# Tuning a minibinder against an enterococcal BRCT domain protein

The target is a BRCT domain-containing protein from Enterococcus sp. HY326, and the sequence used here may be just one domain of it. The binding site is mostly helical, with leucines and aromatic side chains set among polar ones.

Target sequence: MDLINHYIVFTGTLTNFTRQQAHALVYSLNGKPQNTVTTQTTMLVIGVRSVNLLETDTPSKKIQKADILTASGQHIQYLSESQFLELIFDIFLSKQH

The starting minibinder, 63 residues long: MASEESEERRERILESAKPQKDRIFEGWKKTRKEEGEEDEEELEKEVQKFVASLADKMLKVFQ

Here is the predicted structure of the unmutated complex.
């Protein structure tokens, strides 16, 4: 199992990775990191919400676009950063078998 | 209180990450080309530090 055929977008602030590191991980597992949500996007990884306290109800543009595409029938898997780490870890361990 | 079991798990994670180190390096190099910086020695050091830290990050997730 790896990330082949997966187009992955990151949004919010990642606490365990820089954006560059996250993209490198996706590349290393045959996935395709993206800077924007598109009709090809299969996963959205959501980091910590980095918003102005006065505008706490404003979701990021990427989350809004993913919500619109999901409403249109596109299957996008939403992951927290910790869920993304679990996925990567499971892939690394599966390659040892 | 970390036990020998926790250290053994860390080592297994690190060993499973070793085959990916070259792929991580190539992926990082691809992102760096857009910045016009191609100092591969510094990049390799950054990648090695990142690969070494992966086990700790993954252990935090599973605790």
């Amino acid at each position: 199992m790896d990330l082949i055929n997966h187009y992955i977008v990151f949004t919010g602030t990642l606490t365990n990775f820089t954006r560059q590191q996250a993209h490198a991980l996706v590349y290393s597992l045959n996935g395709k990191p993206q800077n924007t949500v598109t009709t090809q996007t299969t996963m959205l990884v959501i980091g910590v919400r980095s918003v102005n306290l006065l505008e706490t109800d404003t979701p990021s543009k990427k989350i809004q676009k993913a919500d619109i595409l999901t409403a249109s029938g596109q299957h996008i898997q939403y992951l927290s950063e910790s869920q993304f780490l679990e996925l990567i870890f499971d892939i690394f361990l599966s390659k040892q078998h | 209180m970390a036990s020998e079991e926790s250290e053994e798990r860390r080592e297994r994670i690190l060993e499973s990450a070793k085959p990916q180190k070259d792929r991580i390096f190539e992926g990082w190099k691809k992102t760096r080309k857009e910045e016009g910086e191609e100092d591969e020695e510094e990049l390799e050091k950054e990648v090695q530090k990142f690969v070494a830290s992966l086990a700790d990050k993954m252990l935090k997730v599973f605790q």

Every structure and binding verdict here comes from computation rather than experiment.

Two binder helices meet the target. On helix 1, I13 and S16 touch target F89 and F92 respectively, R23 and I24 rest on target S28, and W28 and T31 hydrogen-bond to target Q20. Helix 2 brings the hydrophobic side chains F50, L54, M58, V61 and F62. Each mutant is made from, and compared with, the best design so far, called the parent.

## R23K+F50L

Is R23K+F50L deleterious to binding? Yes, it is predicted to be. In the parent, binder R23 touches target S28 and lies near the like-charged target K95, while binder F50 nestles against target F17, Q21 and L25.

The mutant cannot be placed reliably on the target, so its contacts are unknown. Leucine may underfill the space of the phenyl ring, but either mutation could be responsible. The starting design remains the parent.

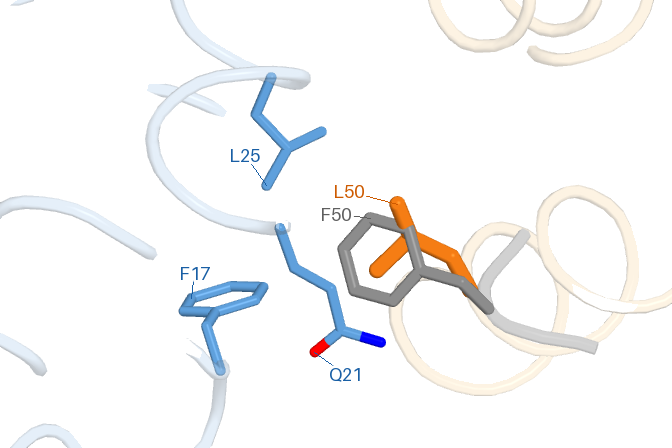
F50L beside target F17, Q21 and L25, with the old side chain in gray, the new one in orange and target residues in blue. Here and below, any dashes link polar atoms that lie close in one sampled model; some don't hold up in repeat predictions, and the text doesn't count them.

## P19K+M58I

Does P19K+M58I strengthen or weaken the complex? It strengthens the modelled complex. Neither proline nor lysine at binder position 19 makes a lasting contact, and I58 meets target I88, F89 and F92 just as methionine does. Elsewhere, hydrogen bonds appear from binder R12 to target Q96 and from binder R23 to target N30, while binder F50 leaves target L25.

Removing a proline may steady helix 1, or the less flexible isoleucine may suit the hydrophobic patch. Both mutations carry forward.

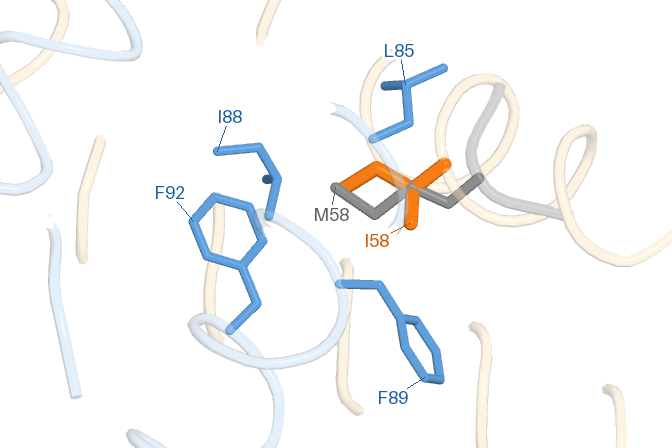
M58I with target L85, I88, F89 and F92.

## S16I

What consequence does S16I have for binding? Essentially none is predicted. The binder's serine hydrogen-bonds to the backbone of target F92 and touches target F92 and Q96. Isoleucine cannot make that bond and lies against target F92 and L93.

Binder K19 also gains a hydrogen bond to target Q96 as binder R12 loses one. The gains and losses plausibly cancel, and the parent stays.

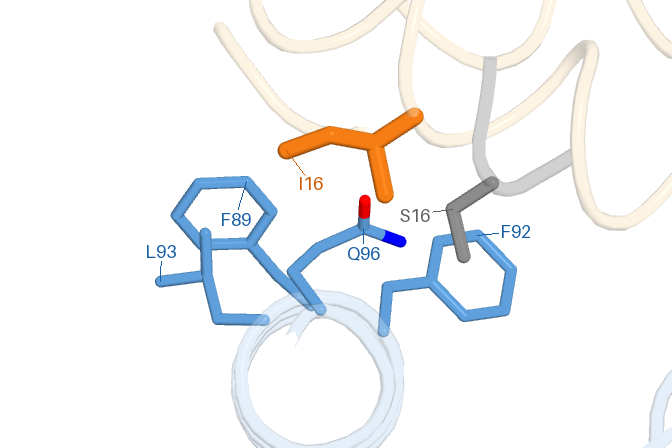
S16I with target F89, F92, L93 and Q96.

## R23L+W28F

Does R23L+W28F give better affinity than the parent has? Yes, predicted affinity is better. Binder L23 still touches target S28 but gives up arginine's hydrogen bonds to the S28 backbone and target N30. Binder F28 keeps tryptophan's contacts with target Q20, Q21 and A24, minus the hydrogen bond to Q20.

Meanwhile, the binder's own Q20 forms hydrogen bonds with target S28. That pairing may help, as may removing a positive charge near target K95, though the two mutations' effects cannot be separated. Both are kept.

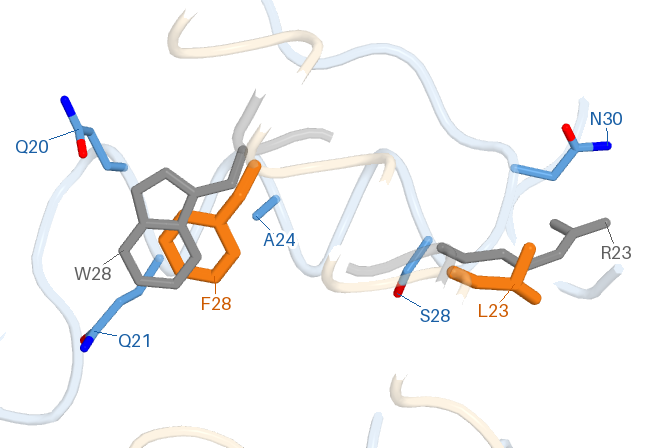
R23L+W28F with target Q20, Q21, A24, S28 and N30.

## R12K

Can I order R12K without worrying about losing binding? Yes, as far as the prediction goes, binding should hold steady. This helix 1 position keeps its charge and its backbone hydrogen bond with target Q96, while its packing shifts from Q96 to target L93. Such a conservative swap seems to change little, and it is not adopted.

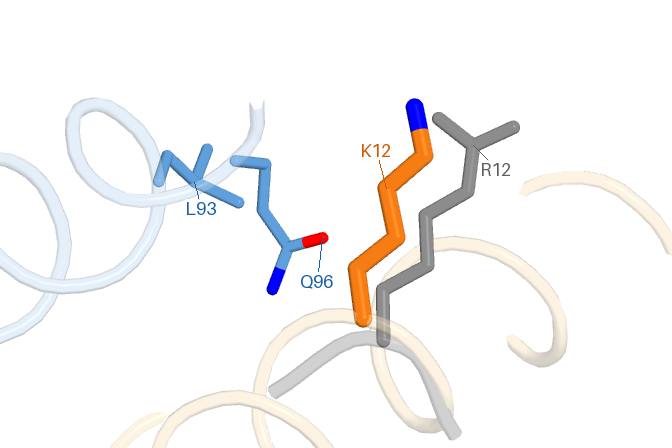
R12K with target L93 and Q96.

## L54P+F62L

Is the interaction likely to be reinforced by L54P+F62L? No, it is predicted to be severely undermined. In the parent, binder L54 rests on target F92 and binder F62 on target F89.

No trustworthy bound arrangement emerges for the mutant. Proline lacks the backbone hydrogen that a helix relies on, so it probably distorts helix 2, and losing the ring at 62 may add to the damage. Both are discarded.

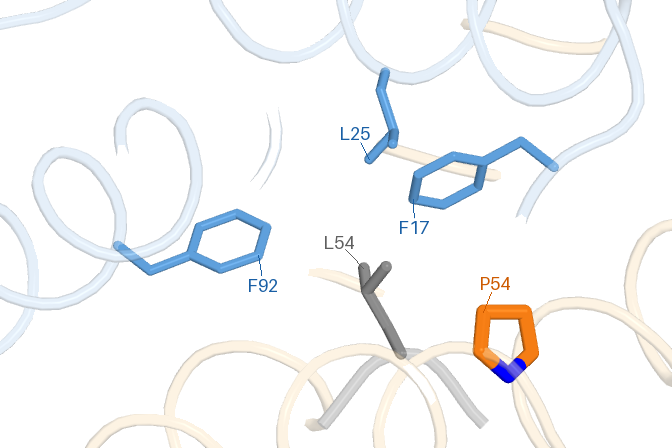
L54P with target F17, L25 and F92.

## R12K+L54V

Is R12K+L54V deleterious to binding? Yes, computed binding is weaker. Binder K12 retains the backbone hydrogen bond with target Q96, but V54 only grazes target F17 and F92, where leucine sits against F92. Binder Q20 also loses its hold on target S28.

Since R12K alone is neutral, L54V is the likely cause: valine has a shorter reach and is less comfortable in a helix. The parent stands.

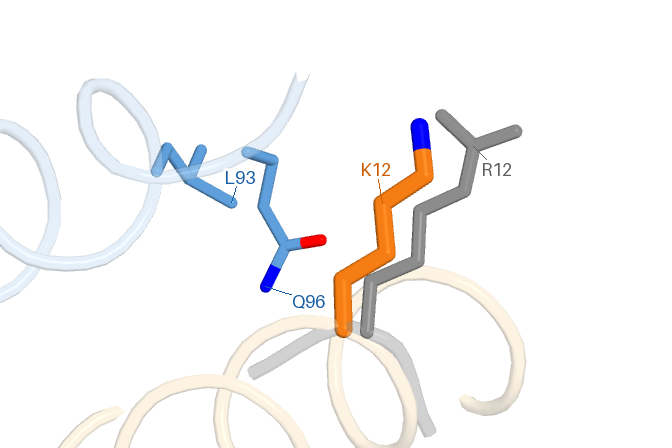
R12K, from the double mutant, with target L93 and Q96.

## L23W+R32L

Does L23W+R32L strengthen or weaken the complex? It is predicted to weaken it greatly. Binder W23 keeps leucine's contact with target S28 and adds target K95, while binder L32 settles against target Q20, which arginine only brushes.

These added contacts do not explain the drop. One possibility is that the bulky tryptophan crowds out binder Q20, whose hydrogen bonds to target S28 vanish. Neither mutation is kept.

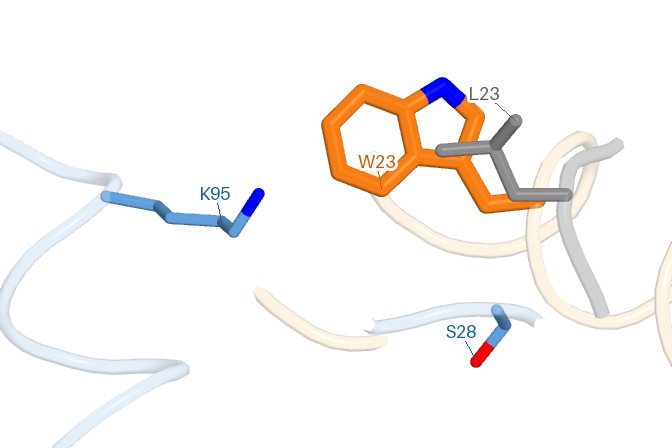
L23W with target S28 and K95.

## T31V

What does T31V do to binding? Predicted binding becomes stronger. Threonine at this helix 1 position touches only target Q20, whereas valine also reaches target H23 and Y27.

The side chains are nearly the same shape, with a methyl replacing a hydroxyl. That hydroxyl makes no hydrogen bond to the target in this parent, so a nonpolar group probably suits the neighboring rings better. T31V joins the parent.

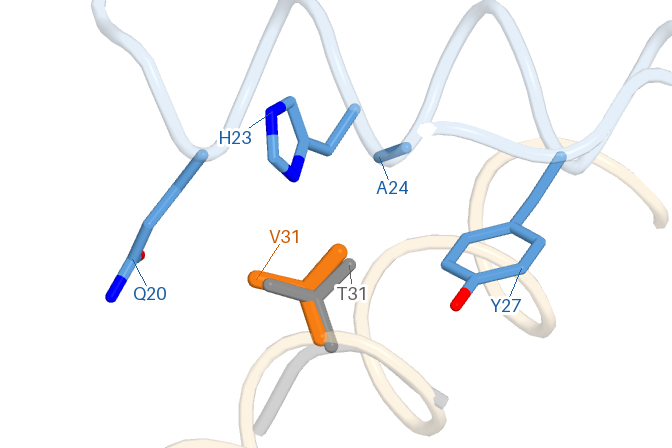
T31V with target Q20, H23, A24 and Y27.

## I24N+K57N

Does I24N+K57N improve on the parent's affinity? No, predicted affinity is far poorer. In the parent, binder I24 lies against target S28, and binder K57 touches target N16 and hydrogen-bonds to its backbone.

The mutant's placement is too uncertain to read contacts from. Asparagine is polar and a weak helix former, so it may spoil hydrophobic packing at 24 or unsettle either helix. The pair is dropped.

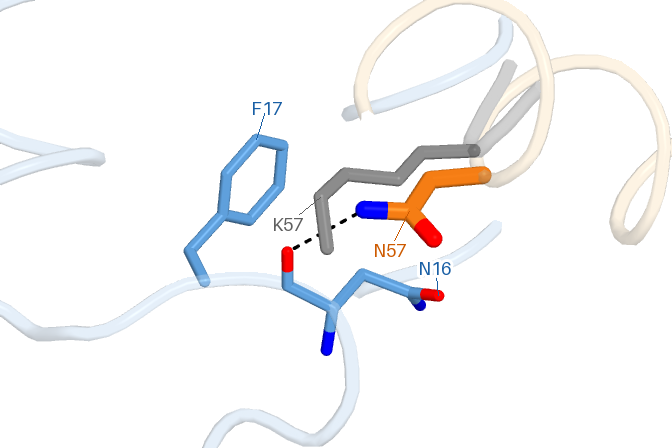
K57N with target N16 and F17.

## E15V+F28I

Can I order E15V+F28I without risking binding? No, binding is expected to fall sharply. Binder E15 only skims target Q96, and valine there has no consistent partner. Binder F28 covers target Q21 and A24, while isoleucine reaches only A24.

Losing the broad, flat ring is a plausible cause, although valine at 15 could also destabilize helix 1. The parent is unchanged.

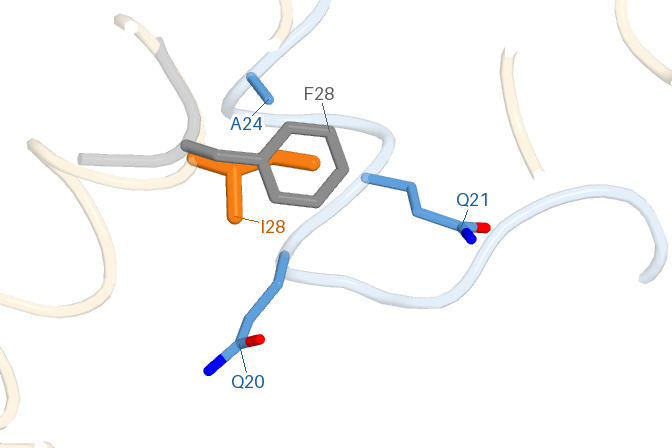
F28I with target Q20, Q21 and A24.

## R12W+A17K

Is R12W+A17K likely to reinforce the interaction? No, the modelled interaction is much weaker. Binder W12 touches target L93 as arginine does, and K17 loses alanine's faint contact with target F92.

Nearby, binder S16 loses both its packing and its hydrogen bond with target F92, suggesting that the larger side chains disturb how this stretch of helix 1 sits. Neither goes forward.

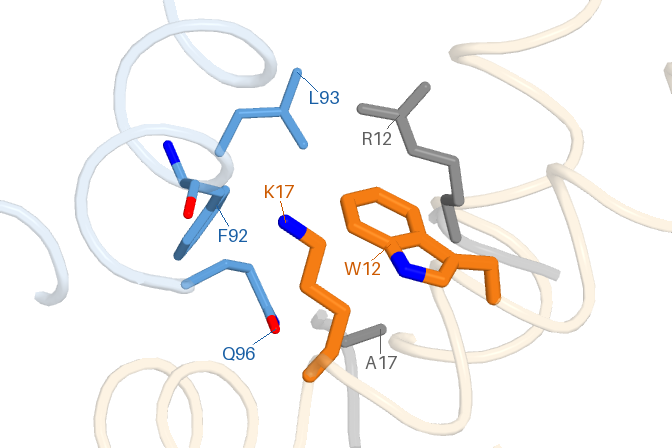
R12W+A17K with target F92, L93 and Q96, the old binder overlaid on the new pose.

## K30L+E37T

Is K30L+E37T deleterious to binding? No, it is predicted to be neutral. Leucine at binder position 30 leans on target Y27 just as lysine does, perhaps because both offer a hydrocarbon chain to the ring. Binder position 37 lies in a loop and has no stable target contact with either residue. The parent is retained.

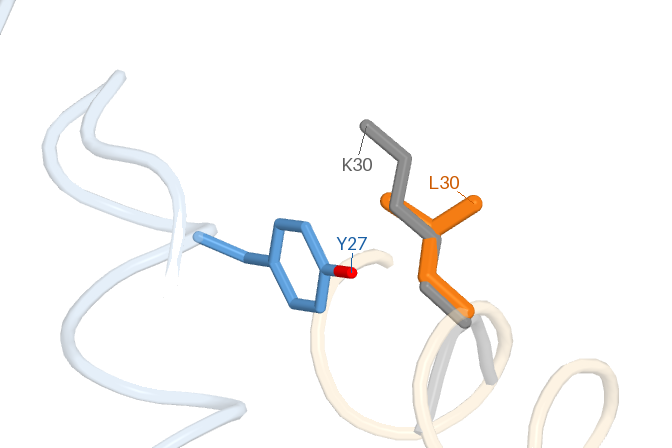
K30L with target Y27.

## S16I+K57A

Does S16I+K57A strengthen or weaken the complex? It strengthens it in the prediction. Binder I16 trades serine's hydrogen bonds to target F92 and Q96 for packing across target F89, F92, L93 and Q96. Binder A57 loses lysine's hydrogen bond to target N16, but still touches that residue and adds target L85.

S16I alone is neutral in an earlier parent, so the gain may come from helix-friendly alanine, from the combination, or from isoleucine fitting this parent better. Both carry forward.

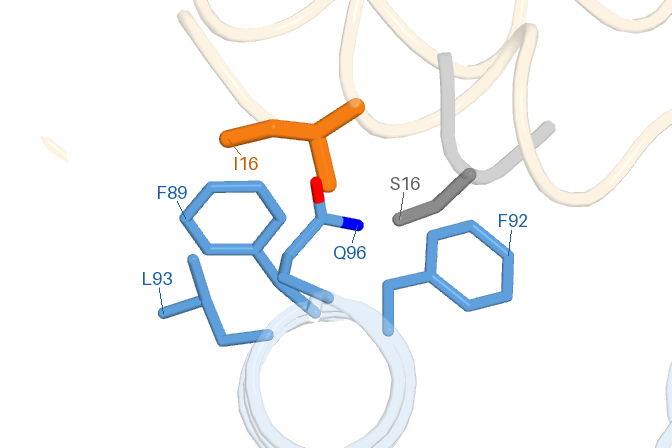
S16I, from the double mutant, with target F89, F92, L93 and Q96.

## L23D+K30I

What consequence does L23D+K30I have for binding? Computed binding becomes stronger. Binder L23 touches target K95 in this parent, whereas D23 sits against target S28. Binder I30 keeps lysine's contact with target Y27. Elsewhere, binder I24 regains target S28 and binder E35 meets target Q20.

A negative charge may suit the neighborhood of target K95, though no salt bridge appears, and isoleucine may fit the tyrosine ring well. Neither mutation is tested alone, and both are kept.

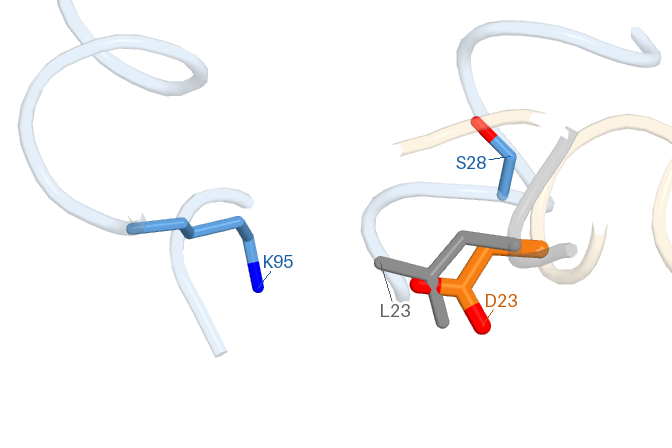
L23D with target S28 and K95.

## A17L+K33T

Does A17L+K33T give better affinity than the parent has? No, expected affinity is poorer. Binder L17 presses on target F92, which alanine hardly reaches, while binder position 33 has no regular contact before or after.

However, binder D23 loses target S28, and binder I24 loses target L25 and S28. The larger leucine may prop helix 1 away from the surface, or threonine may weaken that helix. The pair is rejected.

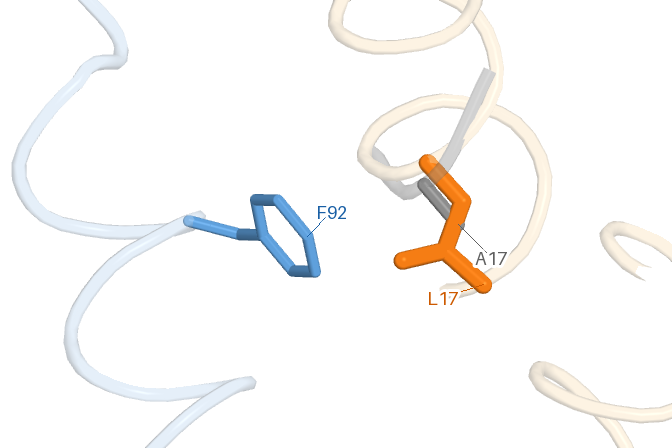
A17L with target F92.

## What this target wants from a binder

The best design overall is the L23D+K30I mutant. Relative to the start it carries S16I+P19K+R23D+W28F+K30I+T31V+K57A+M58I, and it is predicted to bind far better, with a confidently modelled interface.

Final sequence: MASEESEERRERILEIAKKQKDDIFEGFKIVRKEEGEEDEEELEKEVQKFVASLADAILKVFQ

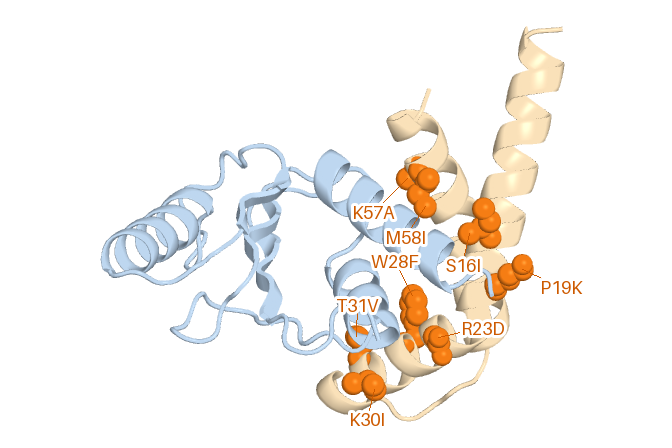
The final complex, with the target in pale blue, the binder in pale orange and side chains that differ from the start as orange spheres.

The predictions favor hydrophobic cover for the target's phenylalanines and leucines. Binder I13, I16, I58 and F62 gather around target F89, and binder I16 and L54 meet target F92. Binder F50 and L54 cover target F17 and L25, while the smaller A57 and V61 meet target L85.

Along helix 1, they favor a hydrophobic residue at 24, a phenyl ring at 28 over target Q21 and A24, and valine at 31 against target H23 and Y27. Positions 23 and 30 accept more varied chemistry, with aspartate and isoleucine the best pair tried. Polar binder residues complete the interface: K19, E34 and E35 hydrogen-bond to target Q96, Y27 and Q20 respectively.

The predictions disfavor proline or valine at binder position 54. With less certainty, because these mutations come in pairs, they also disfavor losing the rings at 28, 50 or 62, placing asparagine at 24, tryptophan at 23, or a large side chain at 17. An added contact seems worthwhile only if the rest of both helices stays seated on the target.